# Side-chain replacements in an antibody Fv against a flavin reductase-like protein

The target is a flavin reductase like domain-containing protein from Streptomycetaceae.

Target sequence: MRLFPTGVALLCTGTGDKAVGMTINALMSVSLTPPRILVSVLNTARAHPVLSASRSFTVHLLSDRQTTTAGQFASREKPAGTALEDLVEQDVLPGALATLWCSVEEVFQGGDHSLFLSRVESIGHGEEDGEPLIFHRGALGTKQQ

Starting Fv, with heavy (HC) and light (LC) chains each numbered sequentially: VH: QVQLQESGPGLVKPSETLSLTCTVSGFSVSETELHWVRQAPGKGLEWLGVIYFEEDTQYNTPFTSRLTISVDTSKNQFSLKLSSVTAADTAVYYCARVSAAESSHWGQGTLVTVSS VL: EIVLTQSPDFQSVTPKEKVTITCRASQSVSFLLHWYQQKPDQSPKLLIKHADVLESGIPSRFSGSGSGTDFTLTINSLEAEDAATYYCQQTRSDLWTFGQGTKLEIK

The two are predicted to dock like this:
Amino acid sequence: MRLFPTGVALLCTGTGDKAVGMTINALMSVSLTPPRILVSVLNTARAHPVLSASRSFTVHLLSDRQTTTAGQFASREKPAGTALEDLVEQDVLPGALATLWCSVEEVFQGGDHSLFLSRVESIGHGEEDGEPLIFHRGALGTKQQ
Amino acid sequence: QVQLQESGPGLVKPSETLSLTCTVSGFSVSETELHWVRQAPGKGLEWLGVIYFEEDTQYNTPFTSRLTISVDTSKNQFSLKLSSVTAADTAVYYCARVSAAESSHWGQGTLVTVSS
Amino acid sequence: EIVLTQSPDFQSVTPKEKVTITCRASQSVSFLLHWYQQKPDQSPKLLIKHADVLESGIPSRFSGSGSGTDFTLTINSLEAEDAATYYCQQTRSDLWTFGQGTKLEIK
């Protein structure tokens, strides 16, 4: 898997004191009509019980200018609650390429991860002309042009 | 604030085309899916179809040959056309934005009567 | 097509009592079952999404439960304003369907 480059996103779920986020790269487009994605979440992640209970989430597609944000939400001491809400005001993450509003439709077990098959109900267009944040060989970077 | 408002003729003759517009404020029609639902007098709710934010559509099976759902981004509006109507198409027609991640919103509905 | 069958079709109830309405699906809909309230001459109003998630602004006396094929809407301590028709709806299929409705009246 280290040889397979991926985009990077911030997954957010929950509200108020329960708001949590996590950096993900395990995201796949599944269907166009209706729009569906699949995300993979570690069963022990802080976000897992919140996502399982709320059954809704946002995905912010990160740009290459958001390496710090990706690092914050990949760590054990990632922002949550009010700190997360300060970063993602009204479900808008400044600098993101786009935001997807998603509703969970099915959950599958994938060993130590759960797979959340989800409908994309809405899209927020961000800086779509920006360069994507890339995760490759265990490191965050940018796409070479 | 999100608002949806259906509009169109209240009376349509049999065999003609029913045309309705859903005027939207508080969000862009290019950002979300819109659903059409109808309710015949004294009856339950019937889902008609959806238009997705990339403008693909999906229609309930009985309506695939008669129904067209479309958008007009310049007017921030959704439209419904139902051709070859009969008295069975008499109903209150609703447009709705349904979202698990955000609030769901329904228009107030508009009654369309199909009669000679 | 996924058929949703509600029970009962009609119920006359006393204020402050607990009311239970059921919805049975002809095949599994997982948790993709939602509950609506509709008062006369009004649009449907979403109460419960995803079987058991309360919509914002809905009183806590409403709750939902179930998964797969059997679902329940519960009103704890019924109030007069809860007189309405209630519908279940599934979104597991790309072709949405609604239950036939359950009308609640106050004695």
């Amino acid at each position: 898997m280290r040889l397979f480059p991926t985009g990077v996103a911030l997954l957010c779920t929950g509200t108020g004191d329960k708001a949590v986020g996590m950096t993900i790269n395990a995201l796949m487009s599944v269907s166009l009509t209706p729009p569906r994605i699949l995300v993979s979440v570690l069963n022990t992640a802080r976000a897992h019980p919140v996502l399982s209970a709320s059954r809704s989430f946002t995905v912010h597609l990160l740009s290459d200018r958001q390496t710090t944000t990706a690092g914050q939400f990949a760590s054990r001491e990632k922002p949550a609650g009010t700190a997360l809400e300060d970063l993602v005001e009204q479900d808008v993450l400044p600098g993101a390429l786009a935001t997807l509003w998603c509703s969970v439709e099915e959950v599958f077990q994938g060993g130590d991860h759960s797979l959340f098959l989800s409908r994309v109900e809405s899209i927020g267009h961000g800086e779509e002309d920006g360069e994507p944040l890339i995760f490759h060989r265990g490191a965050l970077g940018t796409k070479q042009q | 604030q999100v608002q949806l408002q259906e509009s169109g003729p209240g009376l349509v003759k049999p065999s003609e085309t029913l045309s309705l517009t859903c005027t939207v404020s508080g969000f862009s029609v290019s950002e979300t899916e819109l659903h059409w639902v109808r309710q015949a007098p004294g009856k339950g709710l019937e889902w008609l179809g959806v238009i997705y934010f990339e403008e693909d559509t999906q229609y309930n099976t009985p309506f695939t040959s008669r129904l067209t759902i479309s958008v007009d981004t310049s007017k921030n509006q959704f439209s419904l056309k139902l051709s070859s109507v009969t008295a069975a198409d008499t109903a209150v027609y609703y447009c709705a934005r349904v979202s698990a991640a955000e609030s769901s919103h329904w228009g107030q509905g508009t009654l369309v009567t199909v009669s000679s | 097509e996924i058929v949703l069958t509600q029970s009962p079709d009609f119920q006359s109830v006393t204020p402050k009592e607990k009311v239970t309405i059921t919805c049975r699906a002809s095949q599994s809909v997982s948790f993709l079952l939602h509950w609506y309230q509709q008062k006369p001459d009004q649009s449907p109003k979403l109460l419960i999404k995803h079987a058991d998630v309360l919509e914002s602004g809905i009183p806590s006396r409403f709750s939902g439960s179930g998964s797969g094929t059997d679902f329940t809407l519960t009103i704890n301590s019924l109030e007069a304003e809860d007189a309405a028709t209630y519908y279940c709806q599934q979104t597991r299929s790309d072709l949405w369907t609604f239950g036939q409705g359950t009308k609640l009246e106050i004695k």

All structures and binding effects described here come from computation, not measurement.

## The heavy-chain loops and nearby CDR-L3

What does HC Y52→N + LC T91→V do to the starting design?

Result: The variant ranks far worse, so the start remains the template, the design on which replacements are made. HC Y52 lies against target T33, P34 and P35, while LC T91 only grazes target E105. Asparagine probably cannot cover those prolines as an aromatic ring does, but the variant has no reliable modelled pose, and neither replacement is tested alone.

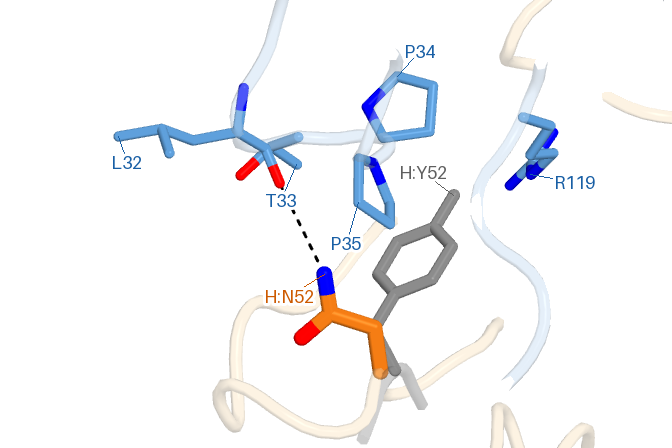
HC Y52→N near target L32, T33, P34, P35 and R119, with the old side chain gray, the new one orange and target residues blue. The close-ups each come from a single predicted structure, whose polar contacts are dashed; some don't hold up in repeat predictions, and the text doesn't count them.

How does removing two charges with HC E33→S + HC E102→Q turn out?

Result: The pair is predicted to strengthen binding and becomes the template. HC S33 gives up a salt bridge to target R119, while HC Q102 trades packing against target W101 for hydrogen bonds to S103 and E121. Several neighboring contacts also shift. Less negative charge near target E121 may outweigh the lost bridge, though the credit cannot be divided.

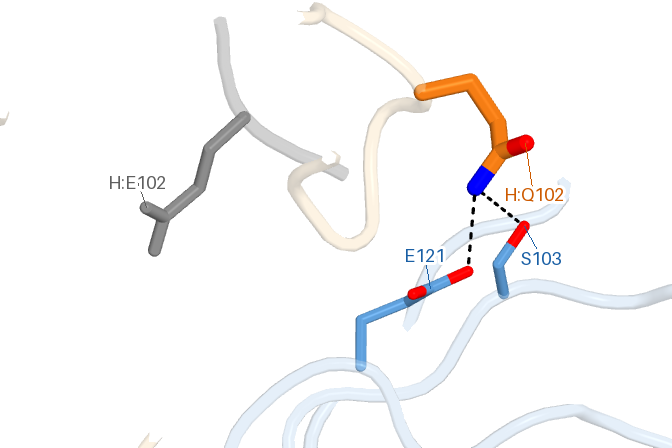
HC E102→Q beside target S103 and E121, with the old binder overlaid on the new pose.

What about HC E54→T in CDR-H2?

Result: It scores above the template and is carried forward. The glutamate has no lasting contact, whereas threonine brushes target L32 and P35. HC D56 regains a hydrogen bond to target T33, and HC R97 loses one to target S122. A small, neutral residue plausibly suits this nonpolar edge better.

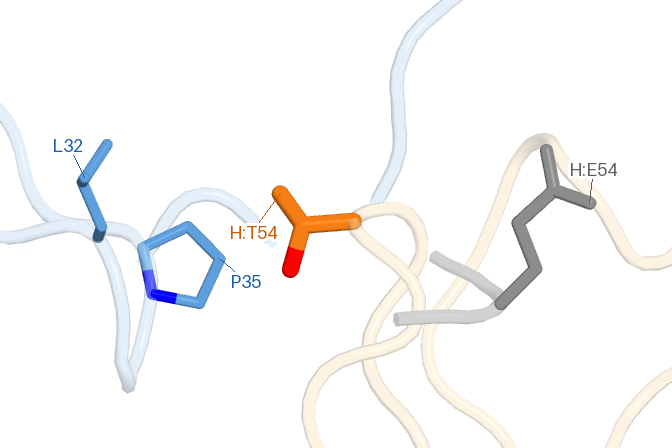
HC E54→T beside target L32 and P35, with the old binder overlaid on the new pose.

How does HC Y52→L + HC Q102→P compare?

Result: This variant ranks worse and is dropped. Leucine only skims the target T33–P35 loop that tyrosine covers. HC Q102, which in the current template rests against target W101 and hydrogen-bonds to S122, gives way to a proline with no stable contact. Either loss could account for the decline.

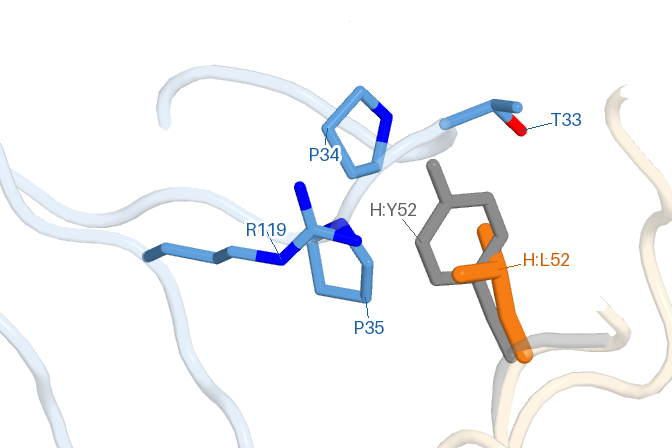
HC Y52→L with target T33, P34, P35 and R119.

What follows from HC S33→P + LC W96→Y?

Result: Binding is predicted to weaken greatly, and the template stays. Proline sits more closely against target E121 than serine does, and LC Y96 turns a faint contact with target R119 into a hydrogen bond. Elsewhere, CDR-H3 gains contacts, but HC F53 loses its packing with target E121 and HC Q58 with target T33. These mixed changes do not explain so large a drop; proline may strain CDR-H1.

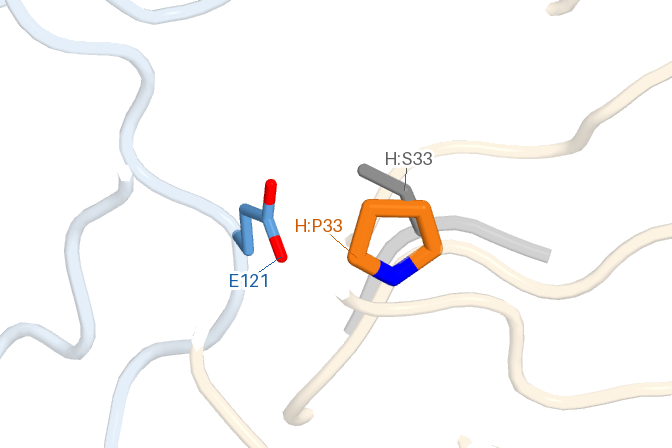
HC S33→P beside target E121.

## CDR-H3 and the light-chain contacts

Where does HC S99→Y + LC D94→W rank?

Result: Far below the template, so neither is kept. HC S99 hydrogen-bonds to target E121; tyrosine instead bonds to W101 and S122 and lies against W101 and E121. LC W94 loses the aspartate's salt bridge to target R36 and finds no steady partner. The tyrosine's added contacts apparently cannot make up for two lost polar interactions.

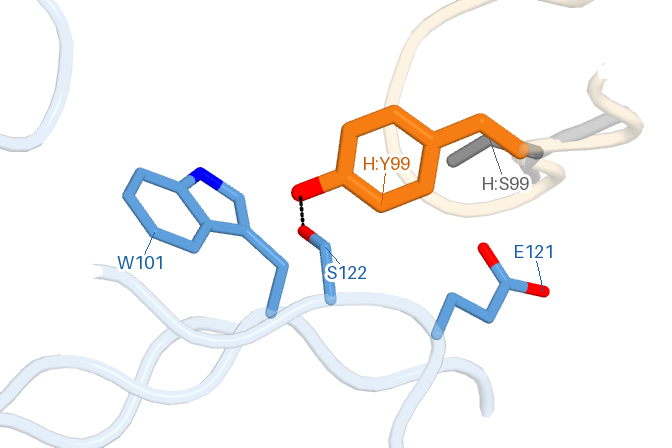
HC S99→Y with target W101, E121 and S122.

What happens with HC A101→F alone?

Result: It scores below the template. Alanine fits against target W101 and C102 while its backbone hydrogen-bonds to E121. Phenylalanine reaches target S56, F57, T58 and D91 as well as W101, but loses the C102 contact and the backbone bond. The bulk probably displaces the loop from the target strands.

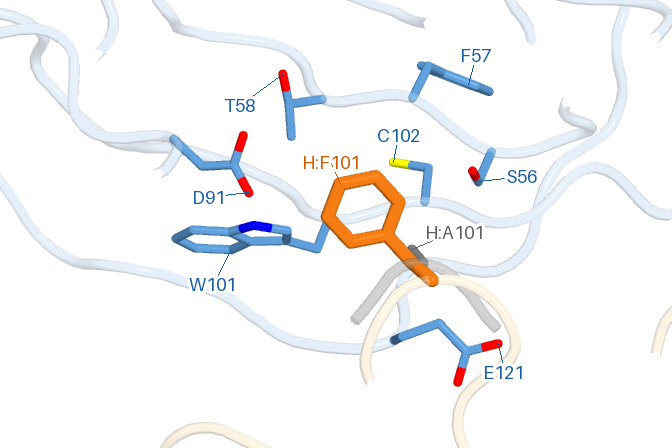
HC A101→F among target S56, F57, T58, D91, W101, C102 and E121.

And HC A101→Y at the same position?

Result: Tyrosine also ranks worse, so alanine stays. It touches the same residues as phenylalanine and adds a hydrogen bond to target D91, yet the backbone bond to target E121 is again missing. Together, the two variants suggest that close backbone approach matters more here than a wider side-chain footprint.

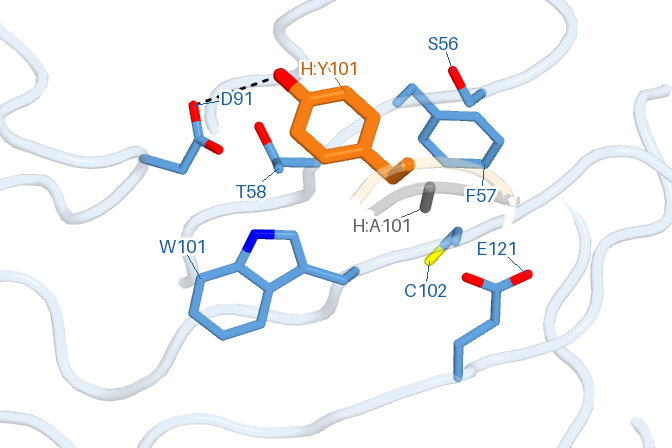
HC A101→Y among target S56, F57, T58, D91, W101, C102 and E121.

What is the effect of HC S99→K + LC F31→W?

Result: The pair is predicted to weaken binding sharply and is set aside. Lysine forms a salt bridge with target D91 and contacts W101 and S122, but abandons serine's hydrogen bond to E121. LC W31 keeps the packing with target R55, V104 and E105 and extends it to E106 and V107. Both variants that enlarge HC S99 lose its E121 bond, making that a plausible cause, although each carries a second replacement.

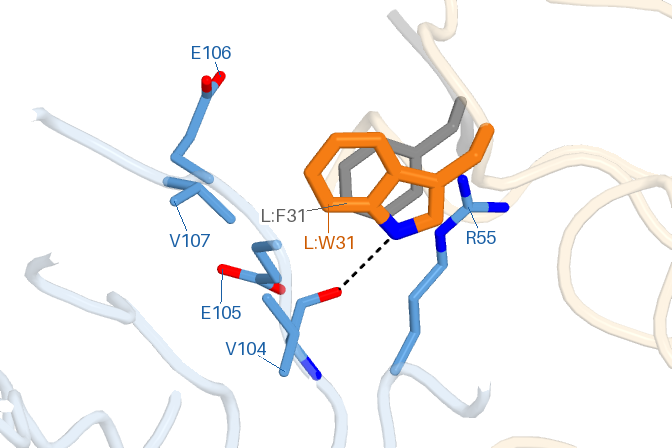
LC F31→W with target R55, V104, E105, E106 and V107.

## Around the target's L32–P35 loop

How does HC S33→P + HC T54→K fare?

Result: It ranks far worse and is discarded. In the template, HC S33 lightly touches target E121, and HC T54 grazes target L32 and P35. The variant cannot be placed with confidence, so its contacts offer no explanation. Proline at HC 33 now features in two large declines, which casts suspicion on it without clearing the lysine.

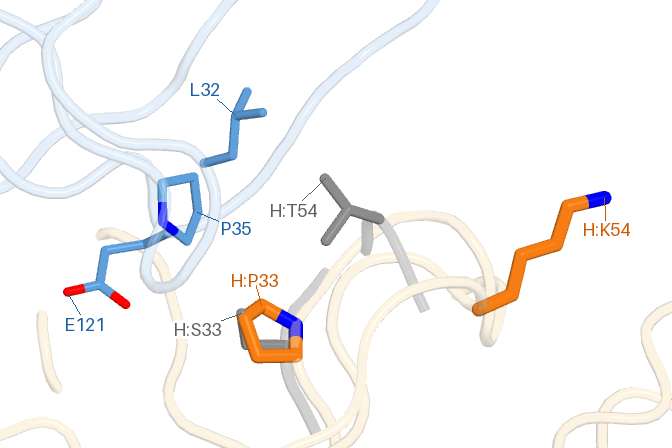
HC S33→P + HC T54→K near target L32, P35 and E121.

What if HC Y52→P + HC D56→Y moves the tyrosine along CDR-H2?

Result: The variant scores below the template, which stands. HC P52 makes no sustained contact with the target loop. HC Y56 rests against target T33 but lacks the aspartate's hydrogen bond to it. Although HC T54 gains packing with target P35, a ring at position 56 seems a poor substitute for one at 52.

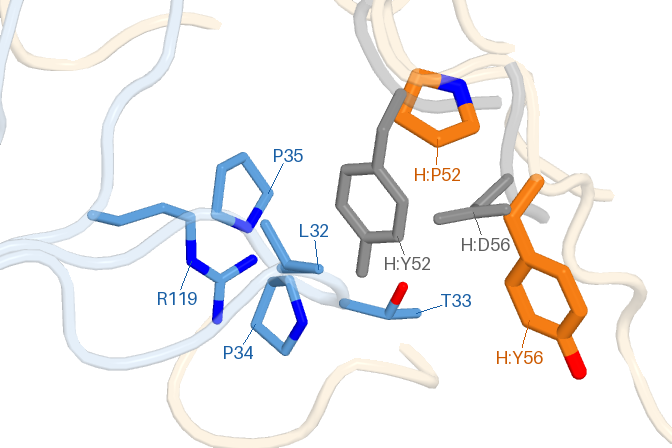
HC Y52→P + HC D56→Y with target L32, T33, P34, P35 and R119.

What does HC Q58→V do?

Result: It ranks about level with the template, and glutamine is retained. Valine loosens the contact with target T33, while LC D94 gains a salt bridge to target R119. The changes may offset each other, or the glutamine's contact may simply contribute little.

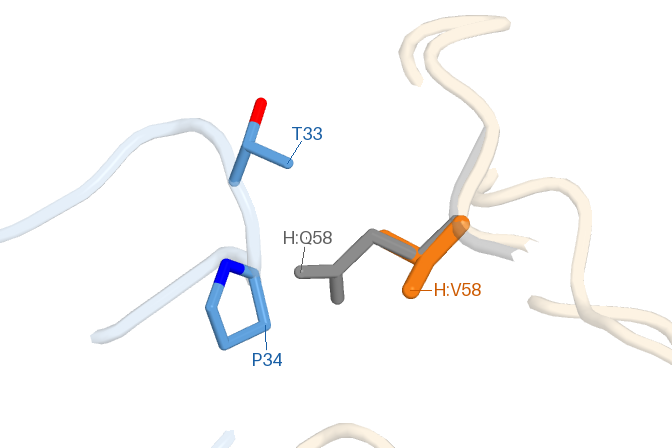
HC Q58→V beside target T33 and P34.

## The target's strands and the S54–R55 edge

How does HC A100→F in CDR-H3 compare?

Result: It ranks better and becomes the template. Both residues hydrogen-bond to target E121 through their backbone, so this position accepts a ring without sacrificing that bond, unlike HC 101. The only added contact is elsewhere, a salt bridge from LC D94 to target R119. That bridge also appears in variants that do not improve, so the contacts leave the gain unexplained.

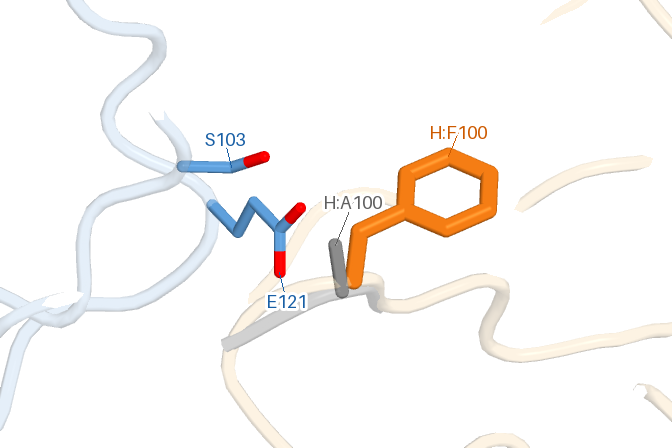
HC A100→F with target S103 and E121.

What does LC W96→Y do by itself?

Result: Predicted binding is essentially unchanged, and tryptophan stays. Tyrosine again converts a glancing contact with target R119 into a hydrogen bond, perhaps only repaying the cost of displacing water. This points to HC S33→P as the harmful half of their earlier pairing, though the template has since changed.

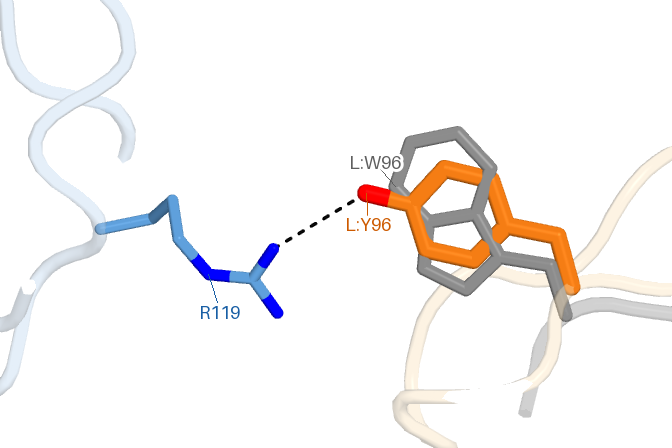
LC W96→Y beside target R119.

What comes of HC Q102→D + LC L32→H?

Result: The pair scores far below the template and is not kept. HC D102 still touches target W101, but loses the hydrogen bond to S122 and brings a negative charge close to D91. HC T32 and S33 also lose hydrogen bonds to the target's E121–S122 segment. LC H32 preserves leucine's packing with target E105 and adds a bond to its backbone. Charge repulsion is a likely contributor, consistent with the earlier gain when HC E102 is replaced, but neither variant isolates it.

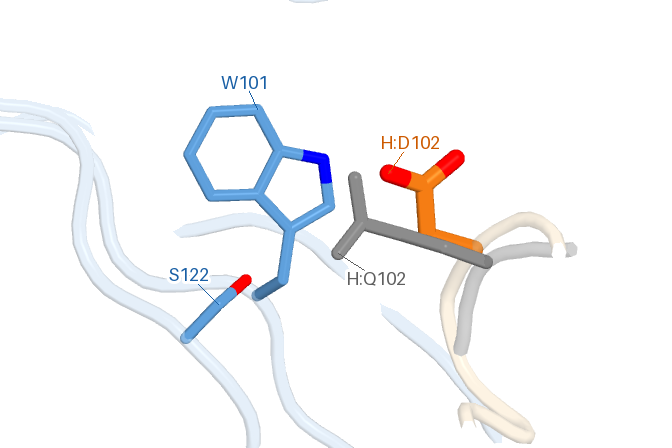
HC Q102→D with target W101 and S122.

How does HC S33→H + LC V53→I perform?

Result: This combination is predicted to strengthen binding and is adopted. In the template, HC S33 makes a backbone hydrogen bond with target E121; histidine instead nestles against P35 and E121 and bonds to the backbone of V120. LC V53 scarcely reaches target A53 and S54, whereas the longer isoleucine settles against S54 and R55. HC D56 and Q58 lose packing with target T33. Both replacements appear to fill spare room, and either could supply the gain.

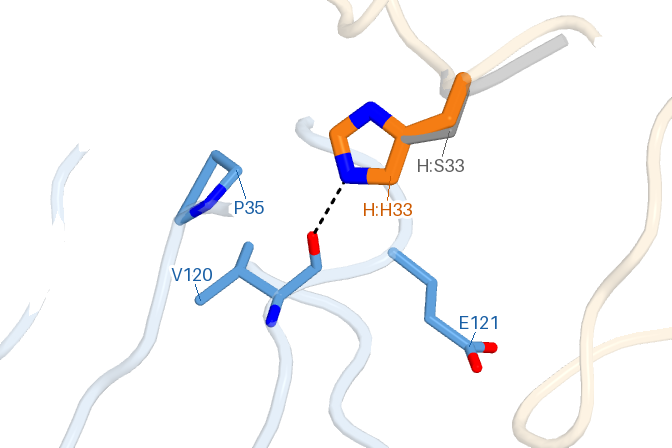
HC S33→H with target P35, V120 and E121.

## The whole interface

The best design carries HC E33→H + HC E54→T + HC A100→F + HC E102→Q + LC V53→I. It ranks far better than the start, and its interface is predicted with confidence.

Final sequence: VH: QVQLQESGPGLVKPSETLSLTCTVSGFSVSETHLHWVRQAPGKGLEWLGVIYFTEDTQYNTPFTSRLTISVDTSKNQFSLKLSSVTAADTAVYYCARVSFAQSSHWGQGTLVTVSS VL: EIVLTQSPDFQSVTPKEKVTITCRASQSVSFLLHWYQQKPDQSPKLLIKHADILESGIPSRFSGSGSGTDFTLTINSLEAEDAATYYCQQTRSDLWTFGQGTKLEIK

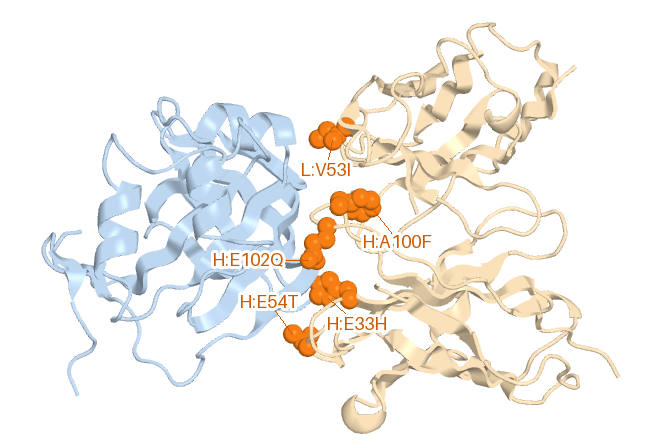
The final complex, with the target pale blue, the binder pale orange and side chains that differ from the start as orange spheres.

What does this target want from a binder?

The predictions favor close hydrogen bonding along the target's V120–I123 strand, supplied by HC 31–33 and HC 99–102. They prefer a small serine at HC 99, alanine at HC 101 and neutral glutamine at HC 102, while HC 100 benefits from phenylalanine. Histidine suits HC 33, at least alongside LC I53.

Around target P34 and P35, the favored design uses aromatic HC Y52 and F53, with a small, uncharged HC T54. Its light chain adds packing from F31, L32, H50 and I53 across target S54, R55, V104 and E105. Acidic side chains sit well opposite arginines: LC D52 with target R55, and LC D94 with target R36 and R119.

The predictions disfavor aromatic rings at HC 101 and glutamate at HC 54. Paired replacements also argue, less certainly, against proline at HC 33, bulk at HC 99, negative charge at HC 102, and removal of HC Y52 or LC D94. Extra side-chain contacts tend not to pay when they cost CDR-H3 its hydrogen bonds to the target strand.